A two-helix minibinder against the chaperone DnaJ

We start with a 63-residue minibinder whose two helices lie along a largely hydrophobic, helical stretch of its target, the molecular chaperone DnaJ from Pseudomonadota.

Target sequence: MHDHYQTLGVSPSATPDLIKAAYRKKAAQFHPDKNQSADAPTRFREVQEAYEVLSDAARRKAYDDYRQRSLIEDPLPVAWEMSGKYIQEALK

Starting design: SKERRERIEEIKKNFLEDLKELLSILYKEAEKGKNVKKMKERIKGVKEIEDLFSKILDKLIAQ

A model of the two together, with the target as the first chain:
């Protein structure tokens, strides 16, 4: 599942200012000039795409409506992915 | 260590809050009365995932 809020590491209720701050942090983390890992370019593009959607009020509204409908129709993959990420964080 | 346990306990708290929000969305939709059988199955599945991962986190806390 492709969740823009998870990509930025913010709550779906995050304010626009928090979304902007999270974008700046993640973009700097994966910027090709500072990050030589093989997945940095892919992560960098994902962060940019998430911000493109979440920074615009109309696009964010449409995404939130789509996201809620998707969760209602098929919540188990999201629940599994979310839970697995918490386990990975606990193991660090 | 105490710091490790406290860190994982906070992770579990945040995990439960996220699952609670997902379940809230599903319960609210189920109150509309459409597709109630499917909604109950979805809610049951999410609760099973919550229980499973809560037990995993509890074992990590106990280490």

On the binder's first helix, I11, F15 and D18 gather around target Y86, while L22 meets target L71, P75 and A79. On the second, I49, L52 and F53 cover target W80. Every structure and outcome here comes from computer modelling of the interface, with nothing measured. Each candidate is compared with the working design, meaning the best so far.

1. We begin with D18E/M39I, and predicted affinity holds steady. The longer acid at binder position 18 still rests against target M82 and hydrogen-bonds to target Y86, so the chemistry there is preserved. On the second helix, isoleucine gives up methionine's contact with target I72.

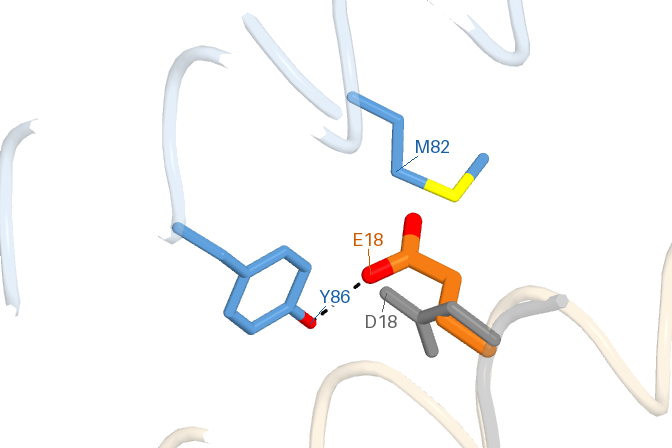
D18E beside target M82 and Y86, with the old side chain gray, the new one orange and target residues blue. These views use one predicted model apiece and draw its polar contacts as dashes; only those that persist from model to model count as bonds in the text.

2. With L22Y/R42K, predicted affinity is about the same. Tyrosine keeps leucine's partners, adds target V78 and M82, and hydrogen-bonds to the backbone of target L71. On the second helix, lysine retains arginine's bond to the target backbone at E73 but loses the one at I72. Gains and losses may cancel.

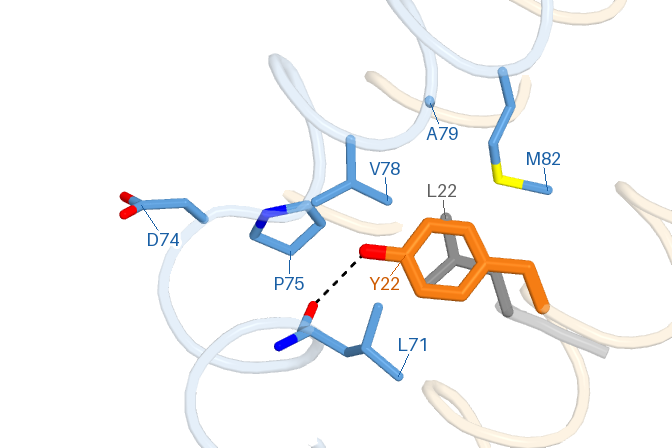
L22Y among target L71, P75, V78, A79 and M82.

3. R42Y leaves predicted affinity level. Tyrosine also keeps the bond to target E73 and drops the one to I72, while leaning on target P75 and L76. This position does not appear to need a positive charge.

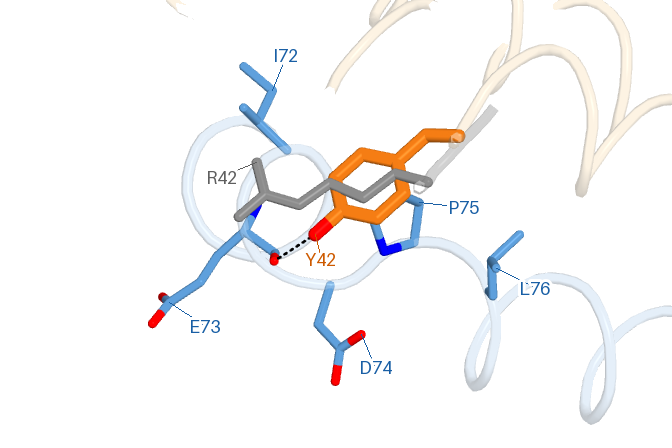
R42Y beside target I72, E73, P75 and L76.

4. Next is F15M, with no real change in predicted affinity. Methionine lies against target S83 and Y86 just as phenylalanine does, suggesting that a flexible hydrophobic chain can stand in for this first-helix ring.

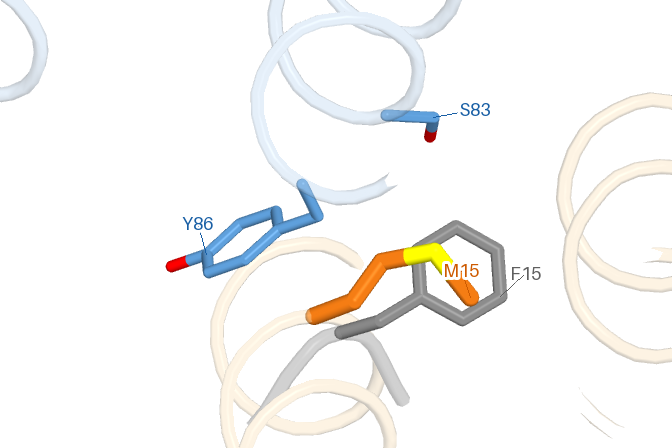
F15M beside target S83 and Y86.

5. With L19W, predicted affinity falls. Leucine touches target M82, and tryptophan reaches A79 as well. However, binder L22 loses target P75 and A79, and binder I49 loses target L76. The large ring probably disturbs the packing around it.

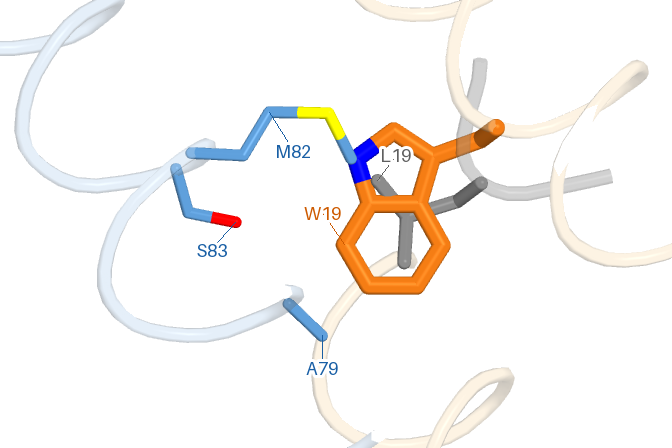
L19W near target A79, M82 and S83.

6. L52E makes little difference to predicted affinity. On the second helix, leucine sits against target W80, whereas glutamate only grazes it. This particular hydrophobic contact seems dispensable.

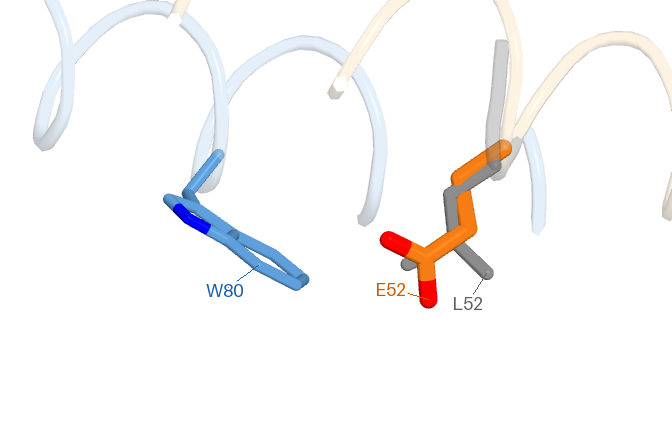
L52E beside target W80.

7. For F15W, predicted affinity stays put. Tryptophan keeps the contacts with target S83 and Y86 and adds a hydrogen bond to that serine. Meanwhile, the backbone of binder N14 loses its bond to target Y86.

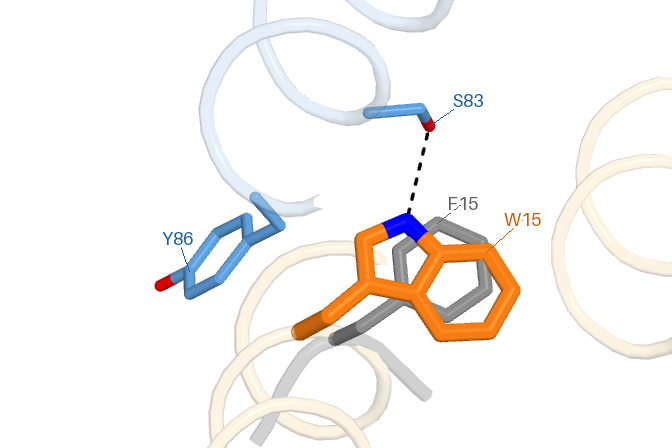
F15W beside target S83 and Y86.

8. M39I on its own leaves predicted affinity essentially unchanged. The contact with target I72 disappears again, and with no second swap involved, we can infer that it contributes little.

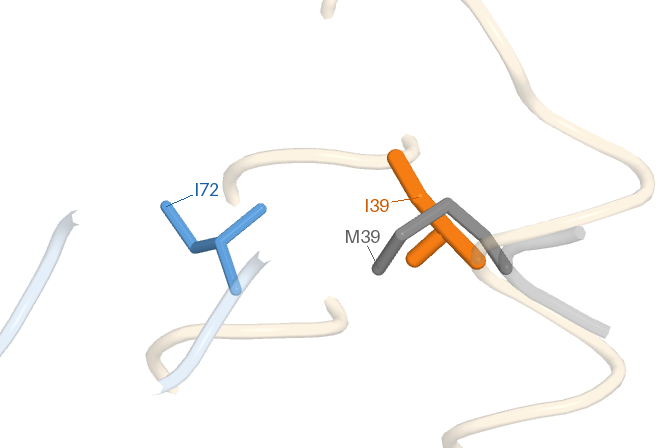
M39I near target I72.

9. With R7V, predicted affinity scarcely moves. Early in the first helix, arginine hydrogen-bonds to the backbone of target E89, A90 and K92, while valine finds no lasting partner. Water may satisfy those backbone groups about as well.

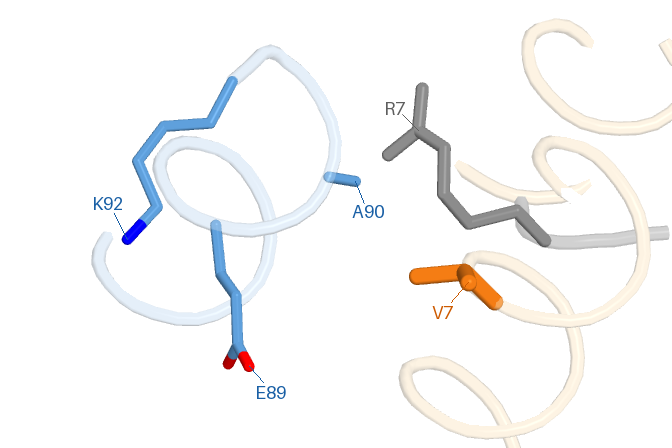
R7V near target E89, A90 and K92.

10. N14Y has no clear effect on predicted affinity. Tyrosine stays against target Y86, though the hydrogen bond from the binder's backbone is gone. The starting sequence is still our working design.

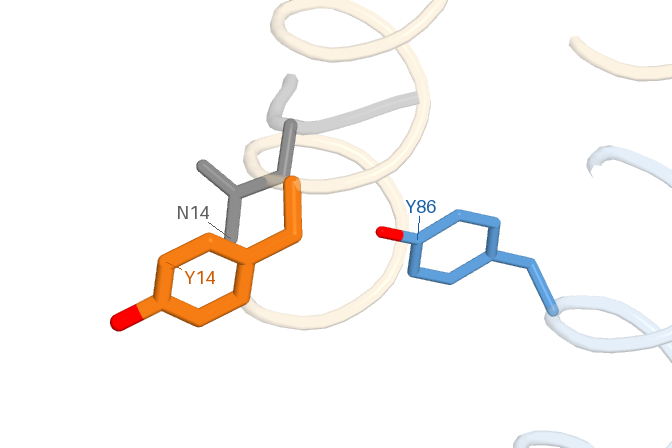
N14Y beside target Y86.

11. With L22N, predicted affinity rises, and this becomes the working design. Asparagine keeps only target L71 among leucine's partners. Further along the first helix, though, binder N14 now hydrogen-bonds to the backbone of target G9, and binder E17 to target S11. The benefit plausibly comes from the helix settling against this target loop.

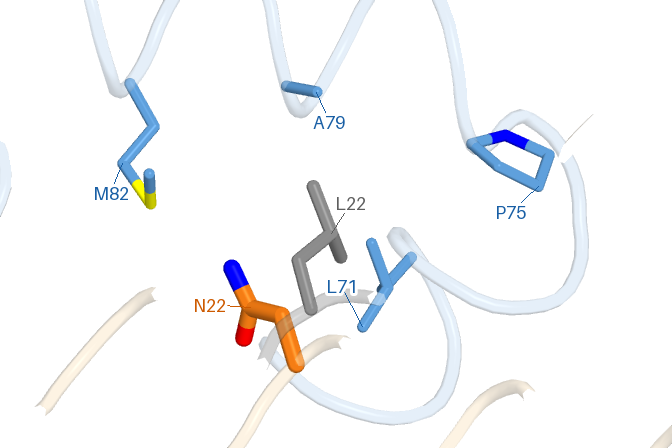
L22N among target L71, P75, A79 and M82.

12. Now I11K/V46W: predicted affinity falls sharply. Binder I11 normally nestles against target Y86, E89 and A90, and V46, on the second helix, against target P75 and A79. The modelling finds no reliable placement for this candidate, so we have no new contacts to read. A buried charge, an oversized ring or both could be responsible.

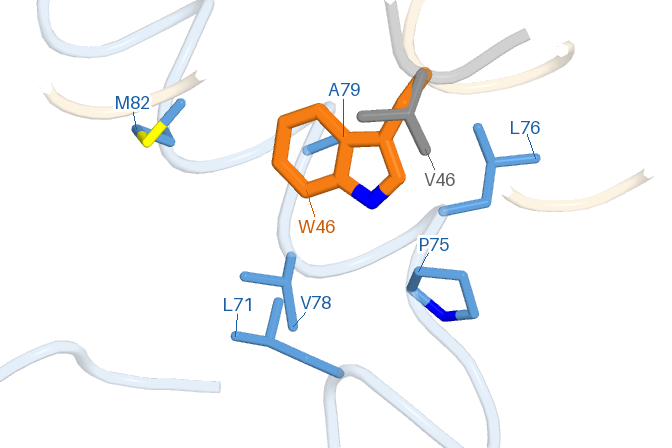
V46W with target P75, L76 and A79.

13. Under F15L/E29K, predicted affinity falls. In the working design, F15 touches target M82 as well as S83 and Y86, and leucine loses that methionine. Late in the first helix, lysine keeps glutamate's contact with target I72 but reverses the charge. We cannot separate the two effects.

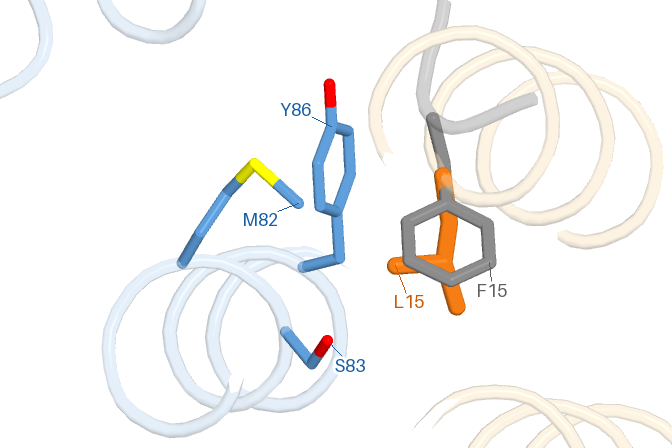
F15L beside target M82, S83 and Y86.

14. With D18S/E21Y, predicted affinity rises sharply, and both swaps enter the working design. Binder D18 has a salt bridge to target R67 and contacts with target P12, M82 and Y86, but sits near the negative charge of target D3. Serine trades all this for a hydrogen bond to target R67, which binder N22 now bonds to as well. Tyrosine rests on target P12, where E21 has no stable contact. Relief of charge repulsion and ring packing against proline may both help, though neither swap is tested alone.

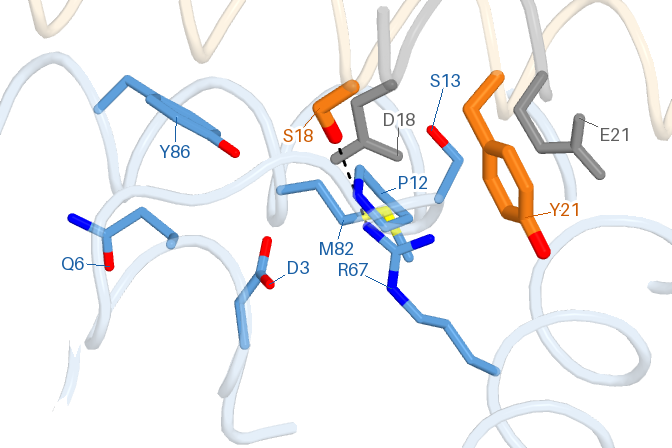
D18S/E21Y among target D3, P12, R67, M82 and Y86.

15. N14D/R42K keeps predicted affinity roughly where it is, and we carry neither forward. Aspartate loses asparagine's hydrogen bond to target G9 and only brushes target G9 and Y86. Lysine, like arginine, lies against target P75.

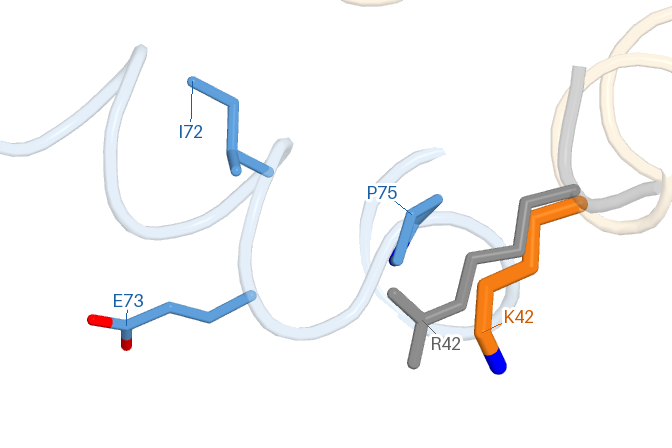
R42K near target I72, E73 and P75.

16. For S18H, predicted affinity falls. Histidine keeps serine's bond to target R67, adds one to target Y86, and touches target P12 and M82. Yet binder N22 loses its bond to target R67, and binder F53 loses target G84. Despite its extra contacts, the ring may displace a more favorable arrangement.

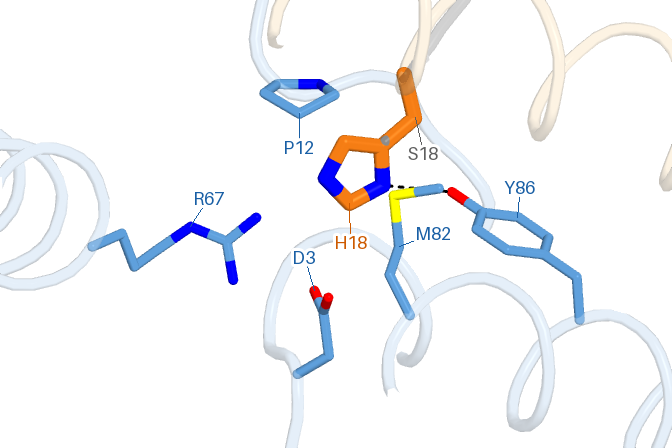
S18H among target D3, P12, R67, M82 and Y86.

17. N14Y returns on the current working design, and predicted affinity falls. Position 14 now faces the target loop, where tyrosine touches target G9 and V10 but loses asparagine's hydrogen bond. Aspartate loses that bond too in candidate 15, without evident cost, so bulk is the likelier problem. The same swap is neutral in candidate 10, where its partner is target Y86.

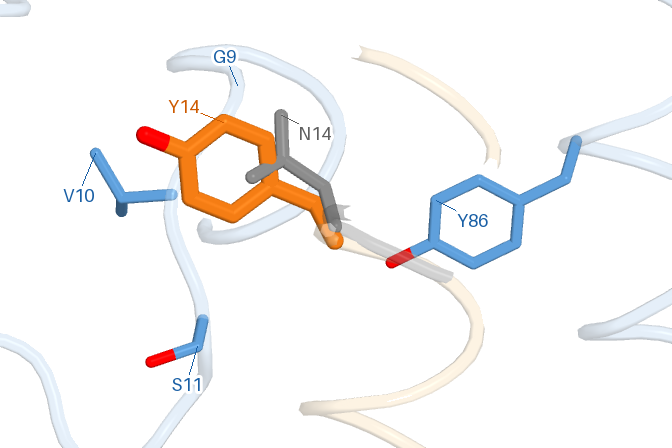
N14Y near target G9, V10, S11 and Y86.

18. With N22Y/I49M, predicted affinity falls. Tyrosine keeps asparagine's links to target R67 and L71 and adds target V78, A79 and M82. Methionine adds target A79 to isoleucine's partners, L76 and W80. Elsewhere, binder V46 loses target P75 and binder F53 loses target G84. Crowding may shift the second helix, but we cannot assign that to either swap.

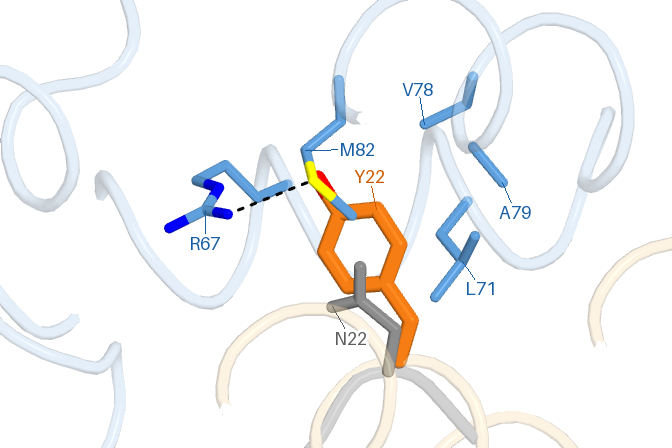
N22Y among target R67, L71, V78, A79 and M82.

The best design overall is candidate 14, carrying D18S/E21Y/N22 in place of the starting residues through the successive swaps L22N and D18S/E21Y. Its predicted affinity is far above that of the starting design, and its interface is modelled with confidence.

Final design: SKERRERIEEIKKNFLESLKYNLSILYKEAEKGKNVKKMKERIKGVKEIEDLFSKILDKLIAQ

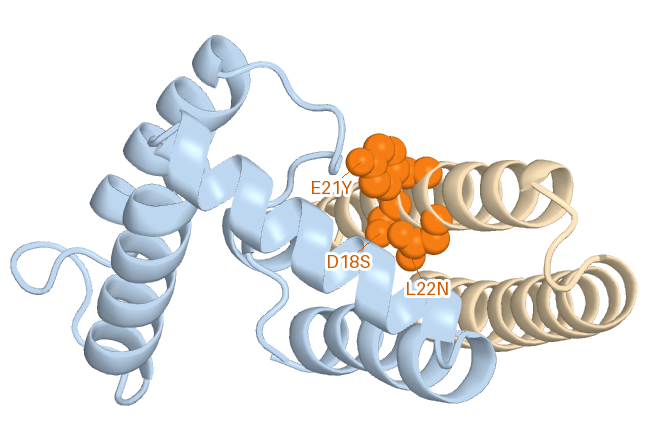
The final complex, with the target pale blue, the binder pale orange and the side chains from D18S/E21Y/L22N as orange spheres.

So what does this target want? The predictions favor a hydrophobic face along its helical stretch: binder I11 and F15 around target Y86, V46 at target P75, I49 and F53 at target W80, and I56, L57 and L60 at target I87 and L91. Several of these are never varied, so their role is inferred from contacts alone. Binder position 15 accepts methionine or tryptophan in the starting design, and positions 7, 39, 42 and 52 tolerate the swaps tried.

Beside that face, the predictions favor small, neutral, polar side chains at binder positions 18 and 22 to hydrogen-bond with target R67, together with an aromatic ring at 21 against target P12. They argue against bulky rings at binder positions 18 and 19, and at 14 once it meets the target loop, and possibly against an acid near target D3. They also disfavor the pairs F15L/E29K, N22Y/I49M and, most strongly, I11K/V46W.